The target is a transposase IS200-like domain-containing protein from Verrucomicrobiota.

Target sequence: MARPPKIPNLLRPDQDTIYFLTICVQDRIPILNNQAVWNACLQTILEFDRWHVFAFILMPDHVHALVAPYDRDHSVSDFSRWFKVGVRKKVKADWRWQEGSFDRLLRHDESASEKWEYMRHNPVRAGLVQEASDWPYQIGLHQ

Starting minibinder sequence: SRENRERFVRLLKKAAFAVRLIREAEEKGESESSIEALLSVLVSLLRKAEAVLRKIIEEEAEQ

The two are predicted to dock like this:
């Protein structure tokens, strides 16, 4: 019994290529956790229509995201670059992002919901809040 | 074109997401300025979707 081949869905993100992405402030300066930066992040990720953002969390000196392309012609580094530029423009930043980013493709045995649970508890592990639901700068999961 | 039709759908999906974020912000009691920022994004997405729709209509009128 043969498996059906994977067929790209041009109207939906590629479910098999979900990236876990981390983008850090240069020198890890903890300057991101405020409403202006959060609004800029939301506007930026919503404006980029070639990538789907399943989940996103803003930490004081970095962001994490679960993202997938609608079209495999676009690299995750293109998303990262566009994100960095977009956020800095909107807040008229006097700070800089670290060059590059860390990205990792989710393994076949990983689920987006399990990864999101890990991500959303980052503020608790960092001692910023007692409950993950108390962290204001998060969205997820979203299909 | 197919590309334009697909882009139109993606923009509408992002607009729906922006609506969800606005509802969540209201439930959390976030400030008026935060909600206004999200509304501005929603309007921008709808304007882009309209522009893409105009391109689709123009493409079909040229046939």
């Amino acid at each position: 019994m043969a498996r059906p081949p994977k067929i790209p869905n041009l109207l939906r993100p590629d479910q098999d290529t979900i990236y876990f992405l981390t983008i850090c402030v240069q020198d890890r300066i903890p300057i991101l956790n405020n409403q202006a930066v959060w609004n800029a992040c939301l506007q930026t990720i919503l404006e980029f229509d070639r990538w789907h953002v399943f989940a996103f969390i803003l930490m004081p000196d970095h962001v994490h995201a679960l993202v997938a392309p609608y079209d495999r012609d676009h690299s995750v580094s293109d998303f990262s670059r566009w994100f960095k530029v977009g956020v800095r423009k909107k807040v008229k930043a006097d700070w800089r992002w670290q060059e590059g980013s860390f990205d990792r493709l989710l393994r076949h045995d990983e689920s987006a919901s399990e990864k999101w649970e890990y991500m959303r508890h980052n503020p608790v592990r960092a001692g910023l809040v007692q409950e993950a639901s108390d962290w204001p700068y998060q969205i997820g999961l979203h299909q | 074109s197919r590309e334009n039709r697909e882009r139109f759908v993606r923009l509408l999906k992002k607009a729906a997401f922006a609506v969800r974020l606005i509802r969540e912000a209201e439930e959390k009691g976030e400030s008026e300025s935060s909600i206004e920022a999200l509304l501005s994004v929603l309007v921008s997405l709808l304007r882009k979707a309209e522009a893409v729709l105009r391109k689709i209509i123009e493409e079909e009128a040229e046939q």

Every structure and binding outcome here is a prediction from a modelled interface, not a measurement.

Mutant 1. Lys13, in the binder's first helix, only grazes the target's Leu11 and Arg12. Does changing lysine 13 to isoleucine weaken binding?

Prediction: Yes, binding is weaker, and the starting design remains the incumbent. Ile13 packs against target Leu11, the pose shifts, and binder Lys14 gains packing with target Phe48. The branched hydrophobic side chain may draw the helix into a less favorable position.

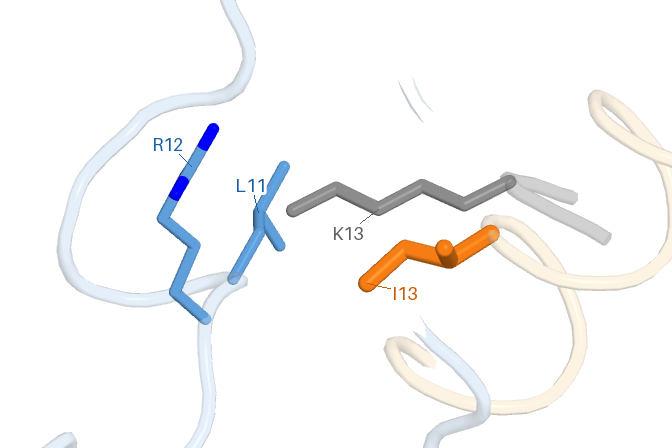
Lysine 13 to isoleucine, with the old side chain in gray, the new one in orange, and target Leu11 and Arg12 in blue. Throughout, dashed lines are the polar contacts of just the one model drawn; only those that persist from model to model count as bonds in the text.

Mutant 2. Binder Lys14, also in the first helix, hydrogen-bonds to the target backbone at Ile45, Phe48 and Trp51 and lies against Leu46 and Asp49. What is the impact of changing lysine 14 to methionine?

Prediction: Binding strength decreases sharply, and the incumbent stays. The mutant cannot be placed reliably on the target. Methionine has a similar shape but lacks the ammonium group, which probably anchors the binder by donating hydrogen bonds to backbone carbonyls.

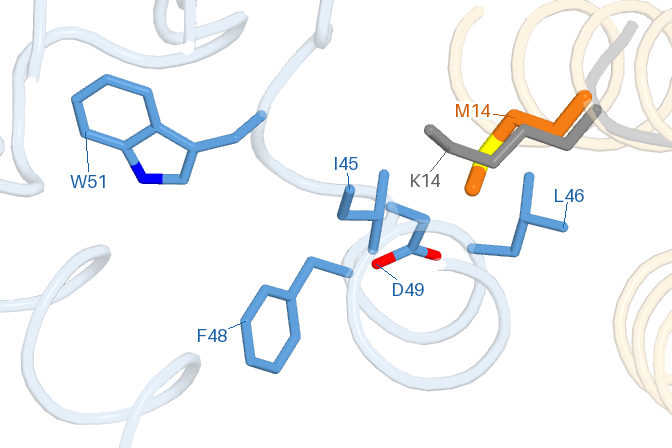
Lysine 14 to methionine, with target Ile45, Leu46, Phe48, Asp49 and Trp51.

Mutant 3. Arg7 in the binder's first helix forms a salt bridge with target Asp49. Does arginine 7 to tyrosine give a better, worse or equivalent binder?

Prediction: Roughly equivalent, so the edit is not kept. Tyr7 hydrogen-bonds to Asp49 and rests against it, while binder Leu11 loses its contact with that residue. The new interactions seem to offset the lost ones.

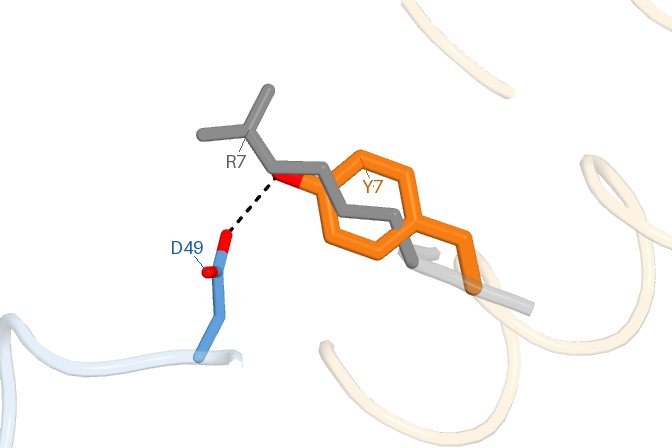
Arginine 7 to tyrosine, with target Asp49.

Mutant 4. Binder Lys14 engages the target backbone at Ile45, Phe48 and Trp51. Does changing lysine 14 to tyrosine make a weaker binder?

Prediction: Yes, far weaker, and the incumbent stands. No dependable binding pose emerges. A single hydroxyl on a bulky ring probably cannot reproduce the hydrogen bonds made by lysine's compact, charged tip.

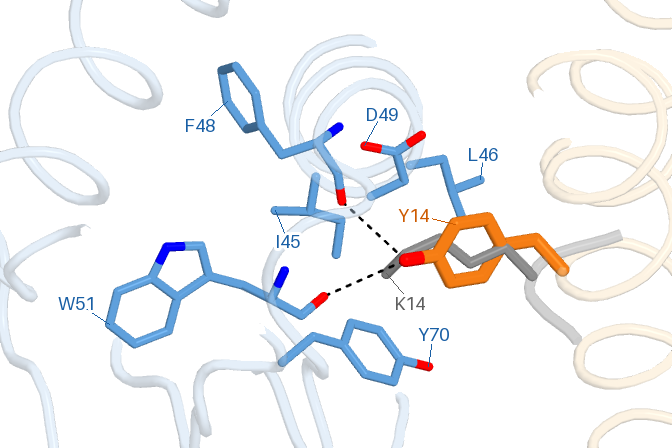
Lysine 14 to tyrosine, with target residues including Ile45, Phe48, Trp51 and Tyr70.

Mutant 5. Glu30 in the binder's loop brushes target Gln35, and Leu45 in its second helix brushes target Leu46. How do glutamate 30 to glutamine and leucine 45 to phenylalanine together affect binding?

Prediction: Binding strength decreases, and both edits are dropped. The pose is too uncertain to show new contacts. One edit removes a charge and the other adds bulk, but their effects cannot be separated.

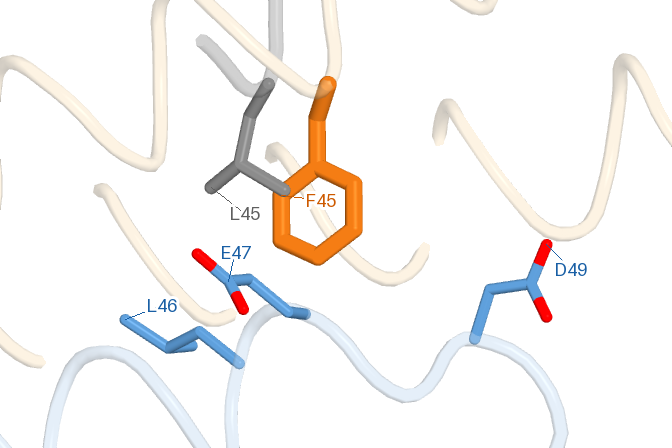
Leucine 45 to phenylalanine, with target Leu46, Glu47 and Asp49.

Mutant 6. Leu38, in the binder's second helix, makes marginal contact with target Leu42. Is the binder better, worse or equivalent after changing leucine 38 to arginine?

Prediction: A worse binder, so Leu38 stays. Arg38 only skims target Trp38 and Leu42. The likely cost is a charge placed beside hydrophobic residues with no salt bridge to compensate.

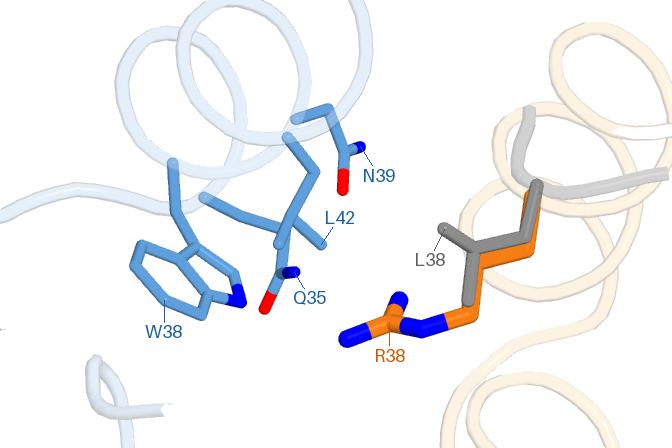
Leucine 38 to arginine, with target Gln35, Trp38, Asn39 and Leu42.

Mutant 7. In the binder's first helix, Glu6 rests on target Leu11, and Phe17 on target Leu46, Ile139 and His142. Do glutamate 6 to aspartate and phenylalanine 17 to serine weaken binding?

Prediction: No, binding is about unchanged, and the incumbent is retained. Asp6 packs against target Leu10 and Leu11, while Ser17 has no lasting contact. Either the aromatic ring contributes less than its contacts suggest, or Asp6 makes up for its loss.

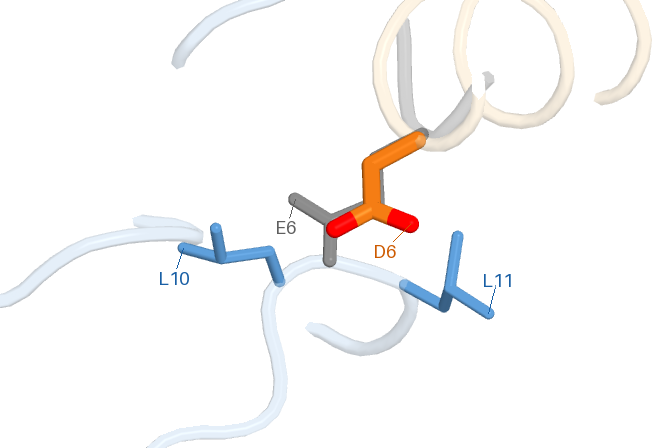
Glutamate 6 to aspartate, with target Leu10 and Leu11.

Mutant 8. Binder Glu6 lies against target Leu11, and binder Leu45 just reaches target Leu46. What happens to binding when glutamate 6 to aspartate is paired with leucine 45 to alanine?

Prediction: Binding strength decreases, and neither edit is kept. The model finds no convincing placement. Since Asp6 is tolerated alongside Ser17, suspicion falls on Ala45, which could loosen packing within the binder, though neither edit is tested alone.

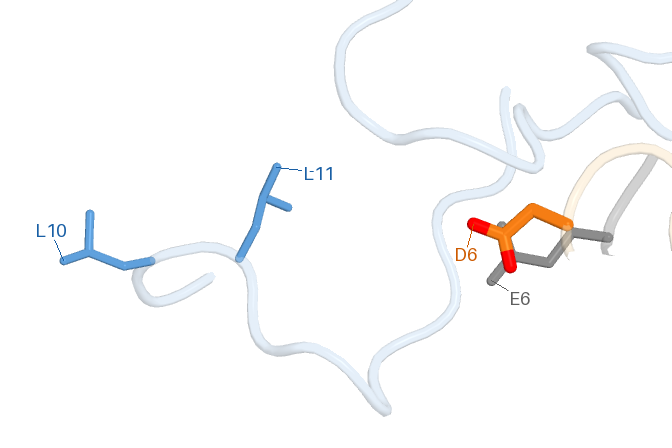
Glutamate 6 to aspartate, shown near target Leu10 and Leu11.

Mutant 9. Binder Lys14 sits against target Leu46 and Asp49 while bonding to the nearby backbone. Does lysine 14 to glutamate leave the binder better, worse or equivalent?

Prediction: A far worse binder, and the incumbent holds. There is no trustworthy pose. A carboxylate cannot donate hydrogen bonds to carbonyls and may be repelled by Asp49. Together with methionine and tyrosine, this points to a need for lysine's charged donor group.

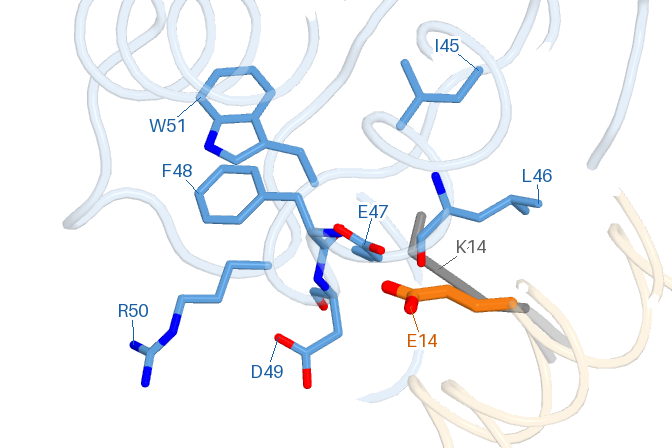
Lysine 14 to glutamate, laid onto the incumbent's pose, with target residues including Ile45, Phe48, Asp49 and Trp51.

Mutant 10. Ser34, early in the binder's second helix, lightly touches target Gln35 and Asn39. Does changing serine 34 to glutamate weaken binding?

Prediction: Yes, binding is weaker, and the incumbent is unchanged. With the pose uncertain, contacts offer no explanation. The longer, charged side chain may be hard to accommodate in these surroundings, which include the binder's own acidic Glu30.

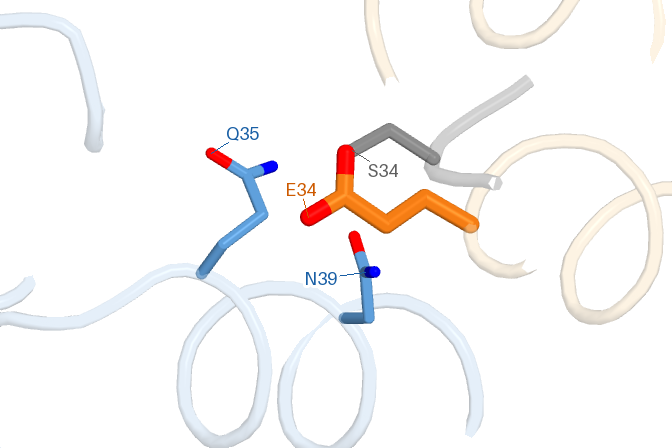
Serine 34 to glutamate, with target Gln35 and Asn39.

Mutant 11. The binder's loop residue Glu30 has only a glancing contact with target Gln35. What is the impact of changing glutamate 30 to arginine?

Prediction: Binding strength increases greatly, and this mutant becomes the incumbent. Arg30 packs against target Pro136 and hydrogen-bonds to its backbone. Elsewhere, binder Arg10 gains a salt bridge with target Asp49 and packing with target Leu11 and Asp49. Arginine offers reach and donor groups that glutamate lacks, so it plausibly gives the loop a foothold that steadies the wider interface.

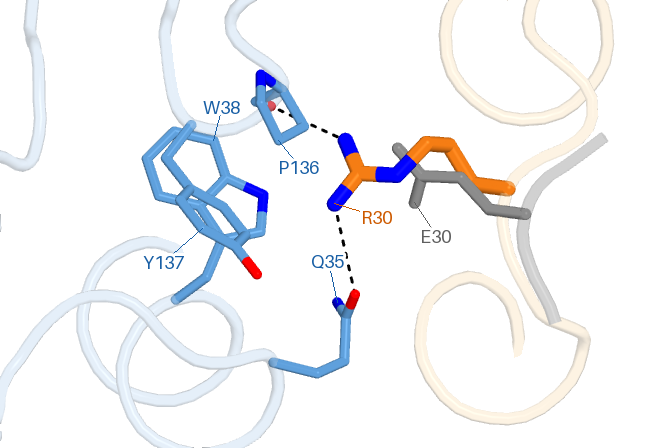
Glutamate 30 to arginine, with target Gln35, Trp38, Pro136 and Tyr137.

Mutant 12. In the new incumbent, binder Leu38 packs against target Leu42. Does leucine 38 to phenylalanine make a better, worse or equivalent binder?

Prediction: A far worse binder, and the edit is discarded. Phe38 contacts target Asn39 and Leu42, but the pose shifts, and binder Arg10 loses its newly gained salt bridge and packing. The ring seems too large to fit without moving the binder. Like arginine, it may overfill a space suited to leucine.

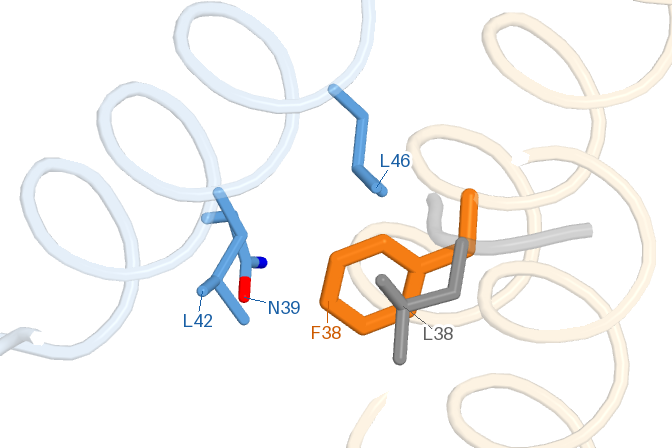
Leucine 38 to phenylalanine, with target Asn39, Leu42 and Leu46.

Mutant 13. Ala16, in the binder's first helix, has no consistent contact with the target. Does changing alanine 16 to aspartate make a weaker binder?

Prediction: No, a stronger one, and Asp16 joins Arg30 in the incumbent. Asp16 makes no steady contact either, yet binder Ser31 now hydrogen-bonds to target Gln35, and binder Ser33 bonds to target Asn39 through both backbone and side chain. Binder Arg10 leaves target Leu11, and Arg30 loses its hydrogen bond to target Pro136. The benefit is presumably indirect, and the contacts do not reveal how it arises.

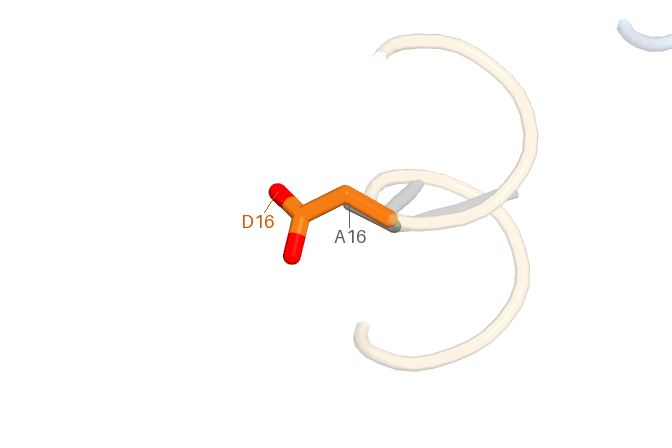
Alanine 16 to aspartate, with no target residue close enough to be drawn.

Mutant 14. Binder Lys13 now hydrogen-bonds to the backbone of target Leu11. How does changing lysine 13 to methionine affect binding?

Prediction: Binding strength decreases greatly, so Lys13 stays. Met13 gives up that bond and settles against target Tyr70. Binder Arg20 gains contact with target His142, and Arg30 regains its bond to target Pro136, but the hydrogen bonds from binder Ser31 and Ser33 disappear. As with isoleucine, a hydrophobic residue here may favor local packing at the expense of the overall fit.

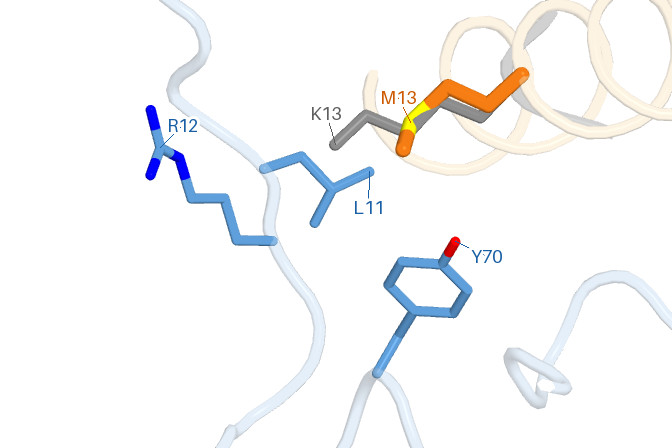
Lysine 13 to methionine, with target Leu11, Arg12 and Tyr70.

Mutant 15. The binder's Leu11, in the first helix, rests on target Asp49, while its Lys13 bonds to the backbone of the target's Leu11. Do leucine 11 to lysine and lysine 13 to tyrosine give a better, worse or equivalent binder?

Prediction: A worse binder, and the incumbent remains. Lys11 forms a salt bridge with Asp49, Tyr13 keeps the backbone bond while packing against target Leu11 and Tyr70, and binder Arg30 bonds to target Pro136 again. However, the binder loses Arg7's salt bridge to Asp49, Val9's packing against target Leu11, and Ser33's backbone bond to target Asn39. Lys11 may simply displace Arg7, although neither edit can be blamed alone.

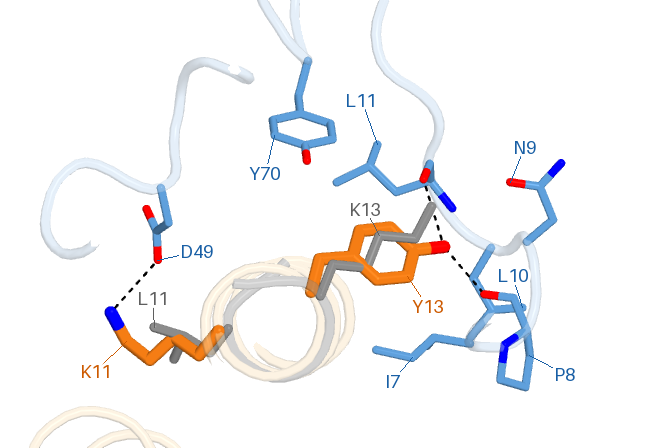
Leucine 11 to lysine and lysine 13 to tyrosine, with target residues including Leu10, Leu11, Asp49 and Tyr70.

Mutant 16. In the binder's second helix, Ser34 now hydrogen-bonds to target Gln35 and Asn39, and Val41 lies against target Gln43, Leu46 and Glu47. Do serine 34 to glutamate and valine 41 to alanine weaken binding?

Prediction: No, binding is stronger, and both edits enter the incumbent. Glu34 hydrogen-bonds to target Gln35 and Trp38 and packs against Trp38 and Leu42. Ala41 still touches Gln43 and Leu46 but not Glu47, and binder Leu45 gains packing with target Leu46. The smaller alanine may let the helix settle so that glutamate reaches its partners. Glu34 alone is unfavorable in the starting design, so any benefit from it probably depends on Ala41, Arg30 or Asp16.

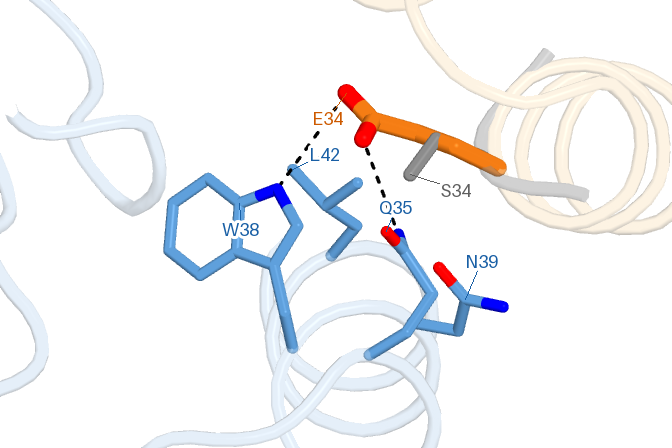
Serine 34 to glutamate, with target Gln35, Trp38, Asn39 and Leu42.

Mutant 16 is the best design overall, carrying alanine 16 to aspartate, glutamate 30 to arginine, serine 34 to glutamate and valine 41 to alanine. It is predicted to bind far better than the start, and its interface is modelled with confidence.

Final sequence: SRENRERFVRLLKKADFAVRLIREAEEKGRSESEIEALLSALVSLLRKAEAVLRKIIEEEAEQ

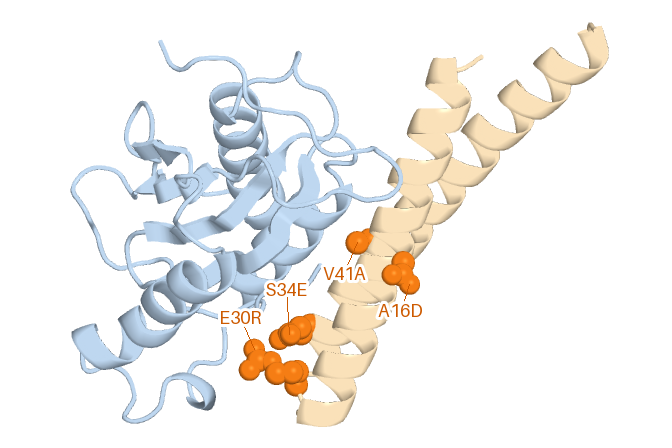
The final complex, with the target in pale blue, the binder in pale orange, and side chains that differ from the start as orange spheres.

The predictions favor a binder anchored by lysine at position 14, donating hydrogen bonds to the target backbone at Ile45, Phe48 and Trp51. Nearby, binder Arg7 and Arg10 pair with target Asp49, though tyrosine serves about as well at 7, and lysine is preferred at 13. In the loop, arginine at 30, reaching target Pro136, gives the largest single gain.

Polar binder residues at 31, 33 and 34 meet target Gln35, Trp38 and Asn39, with glutamate at 34 favored only in the design that also has Ala41, Arg30 and Asp16. Aspartate at 16 appears to help from outside the interface. Target Leu42 and Leu46 suit modest hydrophobic side chains: leucine at binder positions 38 and 45, and a small residue at 41. Binder Phe17 and Leu21 cover target Leu46 and Ile139, although the ring may be dispensable.

The predictions argue against replacing the binder's Lys14, putting hydrophobic residues at 13, or placing a larger side chain at 38. They also discourage adding a local contact at the cost of the pose or of hydrogen bonds and salt bridges elsewhere.